Side-chain recognition between a nanobody and an acylphosphatase

The target was acylphosphatase from Polaromonas naphthalenivorans: MQSDKDKTFDSWLVKAIGRVQGVGYRDACIRYARAQDITGWVRNRVDGSVELMLQGSKEQLADMCRWLRDGIPAAHVEKLEVSKVPPPSPRLNRFDRLPNL

The starting nanobody, numbered sequentially along its chain, was: QVQLVESGGGMVQPGGSLRLSCAASGFTVSSYWMSWVRRAPGKGPEWVSTILPDGSYISYADSVKGRFTISRDNAKNTLYLQMNSLKPEDTALYYCARFTPPTGGEGTYHWGQGTQVTVSS

Predicted structure:
């Protein structure tokens, strides 16, 4: 069921594990997400991972996850963990960097 | 085990204020993605506000920005929603929700039973 004027969107919580901090990964995520009209956020975690929230169509998010694995030359992604956030989820209008946690 | 108990609802005139509380047990509120969701009569659920575990990221639905404030008190293990400048459109059953992300797959919500807010002259 859709609410008025809006389309359904998916919300995925993604954790990138590997050599992903200190290599420009978050800046690259921000540029790519904004270019693809994906909203959400990205932040570093104290366990060395990068955590992302991604919102968009299933196709946009699948494409972004493929890019997250292989699209950033300075990074080495060992694992990408994807969890879906079911409705009702927040509506995010931008793609932001969040404080490290 | 996991319980969320909402309170603080009631009847109020337009322009009034209410503070909702969500007392949590069986988990620590500051460790989870916590949300307020409302269901108006005859409508589906509408997301209202979310606070992330660190408290640094807070978001609001456009319909409540500037009027509602989400917060929490970690010592009391309680989530709050301060609602100011209330409008008849805010009339709804308000739920507290905890999101639990699984490793892979789909996350789940735990819900309270809700507290009724009625805004009427």
């Amino acid at each position: 069921m859709q609410s008025d004027k809006d389309k359904t969107f998916d919300s995925w919580l993604v954790k990138a594990i590997g050599r992903v901090q200190g290599v420009g990964y978050r800046d690259a995520c921000i540029r790519y997400a904004r270019a693809q009209d994906i909203t959400g956020w990205v932040r570093n975690r104290v366990d060395g991972s990068v955590e992302l929230m991604l919102q968009g169509s299933k196709e946009q998010l699948a494409d972004m996850c493929r890019w997250l694995r292989d699209g950033i030359p300075a990074a080495h992604v060992e694992k990408l963990e994807v969890s879906k956030v079911p409705p009702p989820s927040p509506r995010l209008n931008r793609f932001d960097r969040l404080p490290n946690l | 085990q996991v319980q969320l108990v909402e309170s603080g609802g009631g009847m109020v005139q337009p322009g009034g204020s209410l503070r909702l509380s969500c007392a949590a047990s069986g988990f620590t509120v500051s460790s989870y993605w916590m949300s307020w969701v409302r269901r108006a009569p005859g409508k589906g659920p509408e997301w209202v506000s979310t606070i992330l575990p660190d408290g640094s990221y807070i978001s609001y639905a456009d319909s409540v920005k500037g009027r509602f404030t989400i917060s929490r008190d970690n010592a009391k293990n309680t989530l709050y929603l301060q609602m100011n400048s209330l409008k008849p459109e805010d009339t709804a059953l308000y739920y507290c929700a905890r999101f639990t992300p699984p490793t892979g797959g789909e996350g789940t919500y735990h819900w309270g039973q809700g507290t009724q807010v009625t805004v009427s002259s």

All structures and binding outcomes described here were computed, not measured.

Variant 1. P102S+E106G+Y109W, all in the nanobody's CDR3 loop, was predicted to weaken binding greatly. In the starting design, the P102 backbone hydrogen-bonded to target S83, E106 lay against target K84, and Y109 rested on target P86 while hydrogen-bonding to the backbone of P86 and P88. Tryptophan lacks the tyrosine hydroxyl and may have forfeited those bonds, but the variant could not be placed reliably, and no single mutation could be blamed.

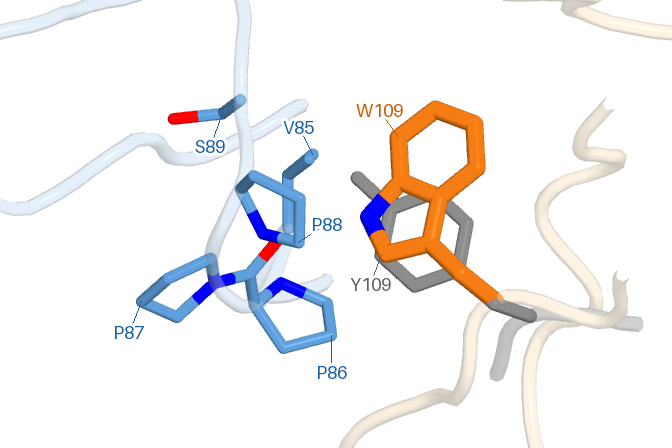
Y109W overlaid on the earlier pose near target V85 to S89, with the old side chain gray, the new one orange and target residues blue. Only one of the repeated predictions is pictured each time, with dashes for its possible hydrogen bonds; the discussion ignores those that don't recur across predictions.

Variant 2. With W33M+G105E, predicted binding was reduced. W33 in CDR1 had covered target M53, V85 and P90, while G105 made a backbone-to-backbone hydrogen bond with target K84. The new contacts were uncertain. A flexible methionine may have replaced the broad indole poorly, or glutamate may have disturbed the backbone pairing.

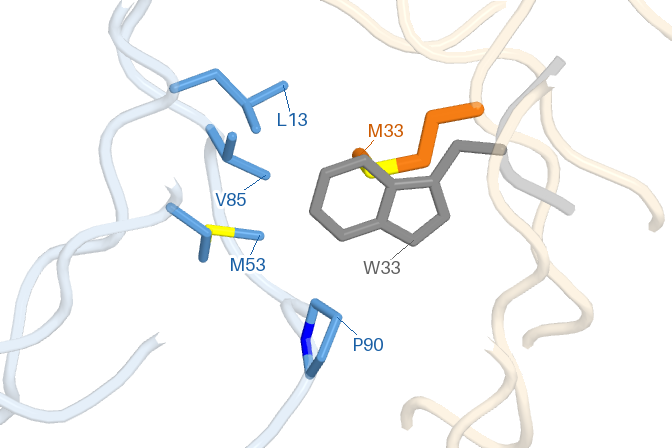
W33M with target L13, M53, V85 and P90.

Variant 3. Y57F+G104I+G107D was predicted to impair binding severely. Y57 in CDR2 had lain against target L92 and L98, G104 had grazed target V82 and S83, and G107 had paired with the backbone of target K84. No dependable pose emerged. Since phenylalanine preserved the ring, a plausible cause was the loss of glycine at 107, where the two backbones met.

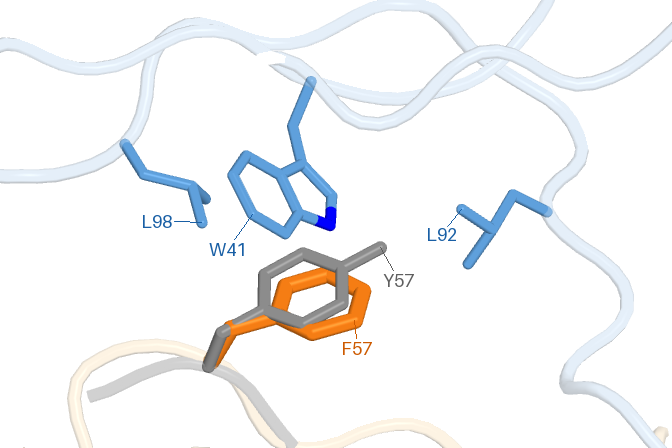
Y57F overlaid on the earlier pose, with target W41, L92 and L98.

Variant 4. The single mutation Y109Q was predicted to weaken binding. Glutamine can form hydrogen bonds, but it is shorter than tyrosine and has no ring to lay against target P86. Although its placement was unresolved, the result suggested that this proline-rich stretch favored tyrosine's combination of a flat face and a polar tip.

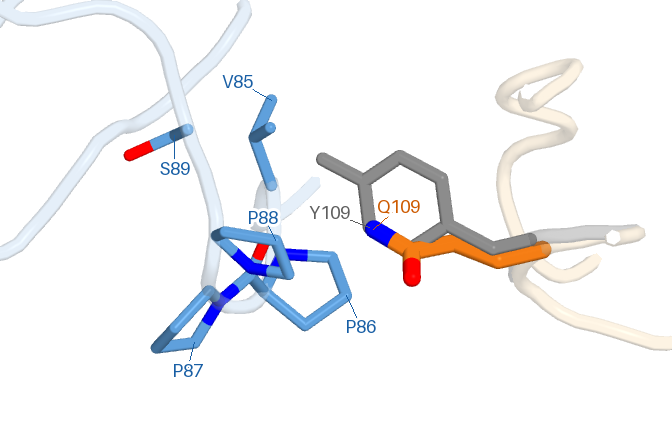
Y109Q overlaid on the earlier pose, with target V85 to S89.

Variant 5. Predicted binding fell sharply with G104I+Y109W, leaving the starting sequence as the best design so far. A branched side chain replaced the glycine near target V82 and S83, and a larger ring replaced the tyrosine bonded to target P86 and P88. Either could have caused crowding, but the modelled complex was too uncertain to tell.

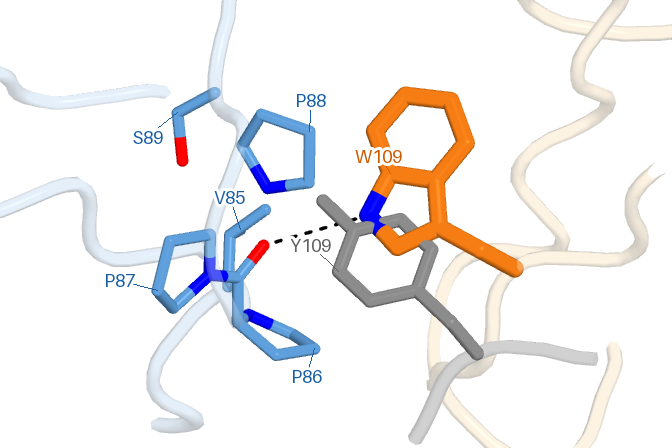
Y109W beside target V85 to S89.

Variant 6. D54M+G104D was predicted to strengthen binding and became the best design so far. Whereas G104 had only brushed the target, D104 hydrogen-bonded to the backbone of target V82; a carboxylate is well suited to accepting a bond from an exposed backbone amide. Position 54 remained in marginal contact with target L101. Elsewhere, nanobody W33 gained contact with target L13 and nanobody P45 with target P88, while nanobody S56 left target P99. The new hydrogen bond was the more evident explanation, though neither mutation was tested alone.

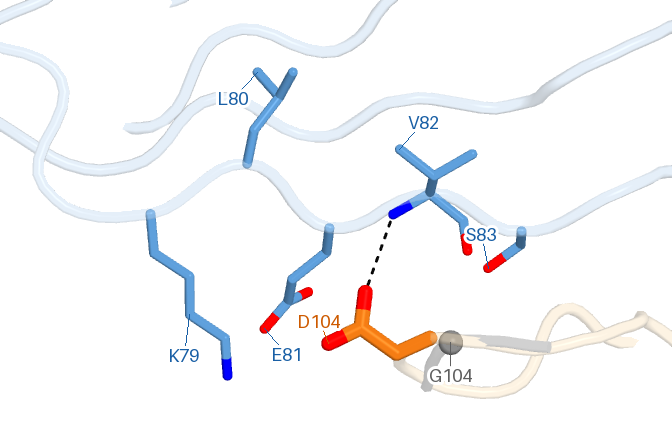
G104D with target K79 to S83.

Variant 7. T50I+Y57W+F99L, made on this new background, was predicted to impair binding. Each position kept its target partners: P90 for residue 50, W41, L92 and L98 for residue 57, and V85 and P86 for residue 99. However, nanobody W33 lost contact with target P90, and framework W111 with target P88. The reshaped side chains may have shifted how the target loop was seated, at their neighbors' expense.

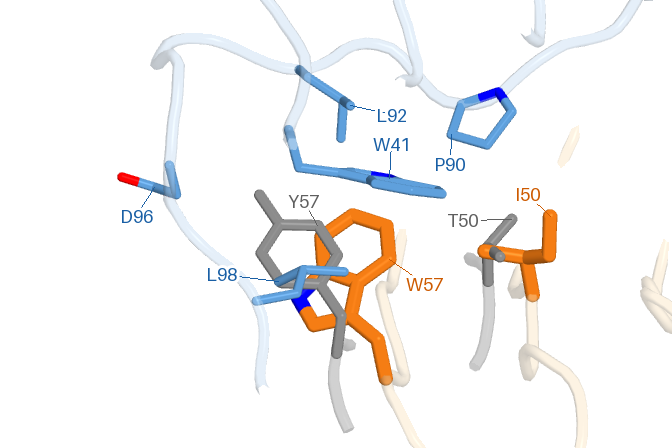
Y57W and T50I with target W41, P90, L92, D96 and L98.

Variant 8. E106R alone greatly reduced predicted binding. In the best design so far, E106 had only skimmed target K84, and the arginine variant had no reliable pose. Replacing a negative charge with a positive one beside a lysine may have introduced repulsion, which does not require close packing.

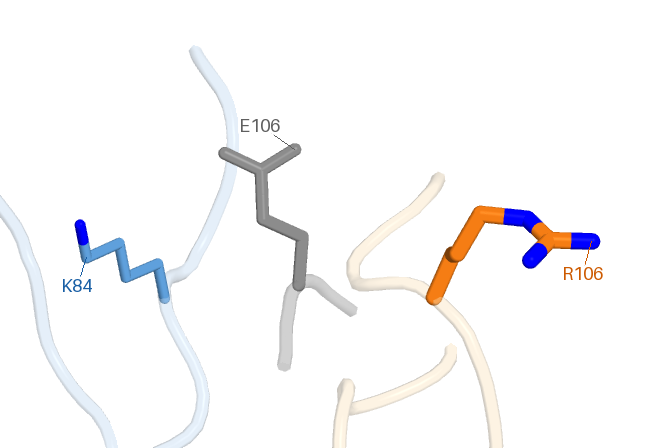
E106R overlaid on the earlier pose, with target K84.

Variant 9. F99Y+D104G+Y109Q was predicted to weaken binding markedly. It removed the aspartate bonded to target V82 and the tyrosine bonded to target P86 and P88, and added a hydroxyl to the ring lying on target V85 and P86. New contacts could not be assigned. Y109Q had already been unfavorable alone, and the other mutations may have compounded the loss.

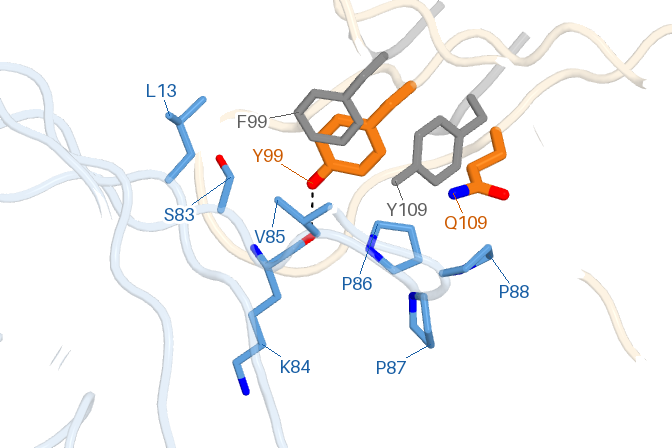
F99Y and Y109Q with target L13 and S83 to P88.

Variant 10. For L52I+G107S, predicted binding was much reduced. L52 had leaned on target W41, and G107 had bonded to the backbone of target K84. With no trustworthy pose, the cause remained open: isoleucine branches nearer the backbone and may have fitted the indole poorly, or even a small side chain at 107 may have strained the loop.

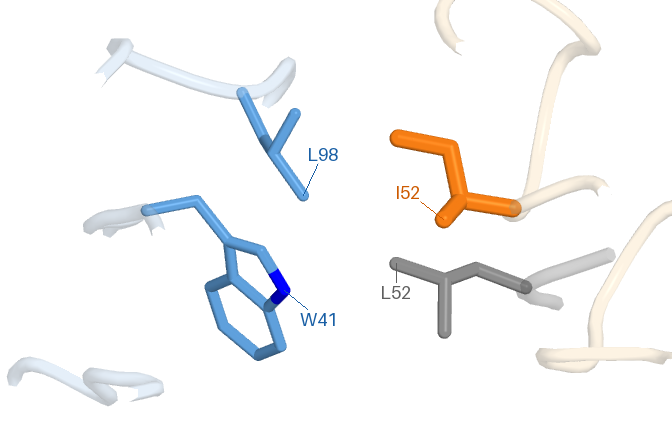
L52I with target W41 and L98.

Variant 11. L52F was predicted to improve binding and was carried forward. Leucine had contacted only target W41, whereas phenylalanine also reached target P90 and L92. Hydrogen bonds appeared nearby, from nanobody Y57 to target D96 and from nanobody S59 to the backbone of target R91. The gain belonged to this one mutation, probably because the larger ring filled the nonpolar patch more completely.

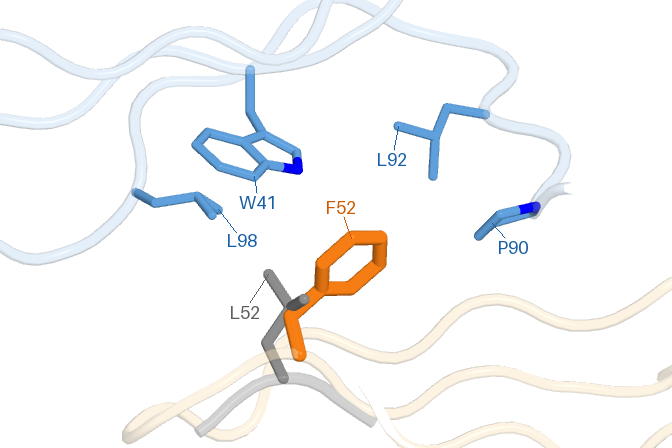
L52F with target W41, P90, L92 and L98.

Variant 12. W33L+G107A was predicted to impair binding severely. W33 had spanned target L13, M53, V85 and P90, a surface that leucine was probably too small to cover. Alanine added a methyl group where G107 paired with target K84. The variant could not be positioned with confidence, and the two effects were not separable.

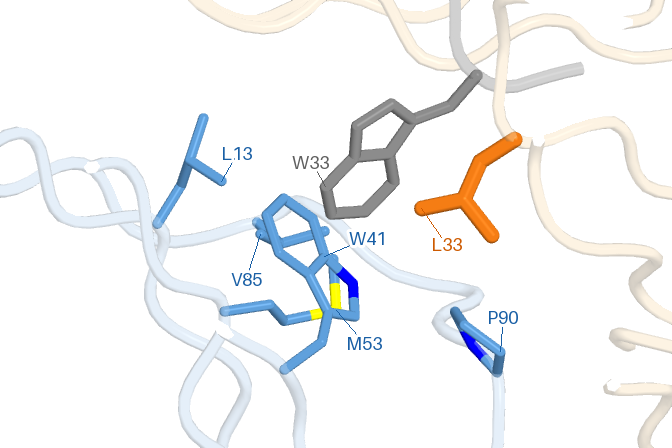
W33L with target L13, W41, M53, V85 and P90.

Variant 13. Predicted binding dropped steeply with F52L+D104S+Y109E. These mutations withdrew the ring on target W41, P90 and L92, the carboxylate at target V82, and the tyrosine on target P86 and P88. No clear pose resulted, but disturbing several parts of the interface together plausibly accounted for the size of the loss.

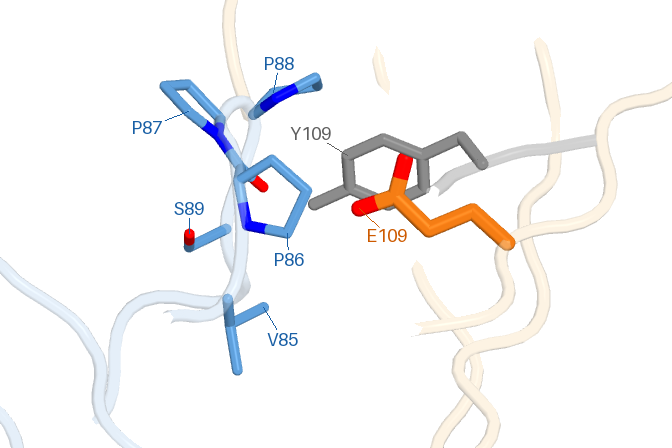
Y109E with target V85 to S89.

Variant 14. S31T+Y32S+P102S was predicted to strengthen binding and became the best design so far. Positions 31 and 32 had no persistent target contact before or after. S102 kept proline's hydrogen bond to target S83, which was made through the nanobody backbone. Nanobody S56 gained a hydrogen bond to target R43, while nanobody F52 lost contact with target P90. Contacts at the mutated sites did not explain the gain; the loops may have settled differently.

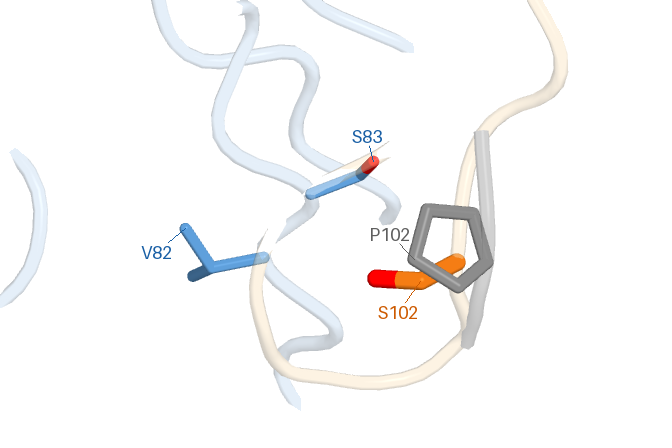
P102S with target V82 and S83.

Variant 15. With F52Y+S56Y, predicted binding was reduced. Y52 retained target W41 but lost target L92, and Y56 lay against target P99 instead of hydrogen-bonding to target R43. The bond from nanobody S59 to target R91 also disappeared. The added hydroxyl at 52 or the bulk at 56 may have displaced CDR2.

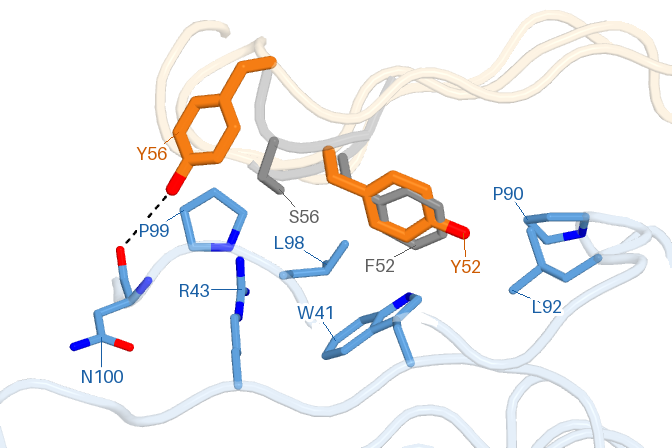
F52Y and S56Y with target W41, R43, P90, L92 and P99.

Variant 16. V29I left predicted binding essentially unchanged and was not retained. Neither valine nor isoleucine at this CDR1 position made lasting contact with the target, consistent with a conservative substitution away from the interface.

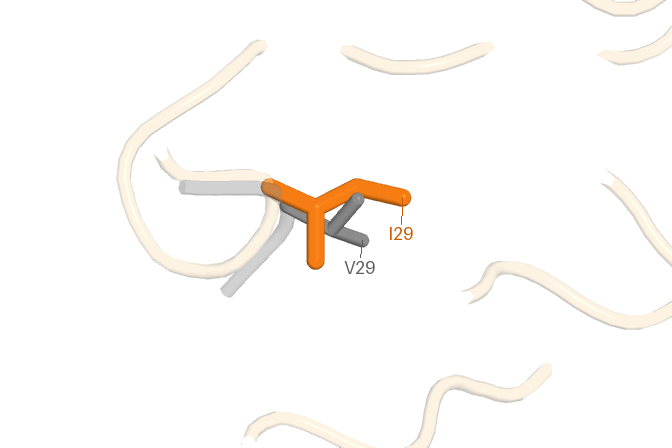
V29I, with no target residue near enough to be drawn.

The best design overall was variant 14, carrying S31T+Y32S+L52F+D54M+P102S+G104D. Its predicted binding was greatly improved over the start, and its interface was modelled with moderate confidence.

Its sequence was: QVQLVESGGGMVQPGGSLRLSCAASGFTVSTSWMSWVRRAPGKGPEWVSTIFPMGSYISYADSVKGRFTISRDNAKNTLYLQMNSLKPEDTALYYCARFTPSTDGEGTYHWGQGTQVTVSS

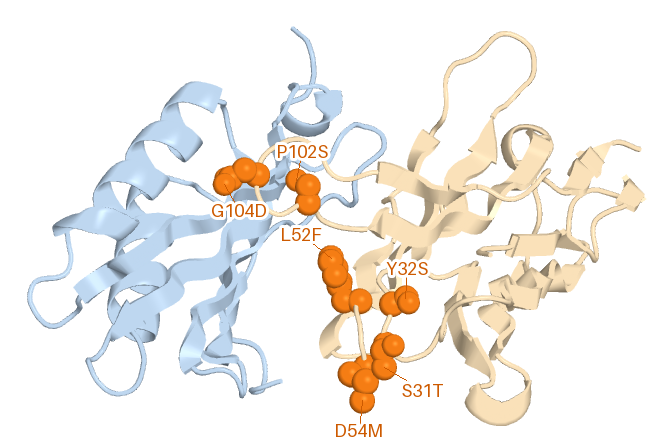
The final complex, with the target pale blue, the nanobody pale orange and side chains that differ from the start as orange spheres.

The predictions favored a binder that covered the target's nonpolar surface with aromatic side chains: W33 across target L13, M53, V85 and P90, F52 on target W41 and L92, Y57 on target L92 and L98, and F99 on target V85. The target's proline-rich loop, P86 to P90, was met by Y109, T50 and framework V37, P45, W47 and W111. Single mutations supported phenylalanine over leucine at 52 and tyrosine over glutamine at 109; the other aromatic preferences rested on combined mutations.

Along the target strand from V82 to K84, the predictions favored backbone hydrogen bonding from CDR3, with glycines at 105 and 107, aspartate at 104 and glutamate rather than arginine at 106. Serine was accommodated at 102. In CDR2, small polar residues at 56 and 59 bonded to target R43 and R91, and M54 lay on target L101.

The changes to avoid, by these predictions, were a positive charge near target K84 and replacement of Y109. Less certainly, because they were never tested alone, the same applied to smaller residues at 33, side chains at 105 or 107, and extra bulk at 50, 56 or 57.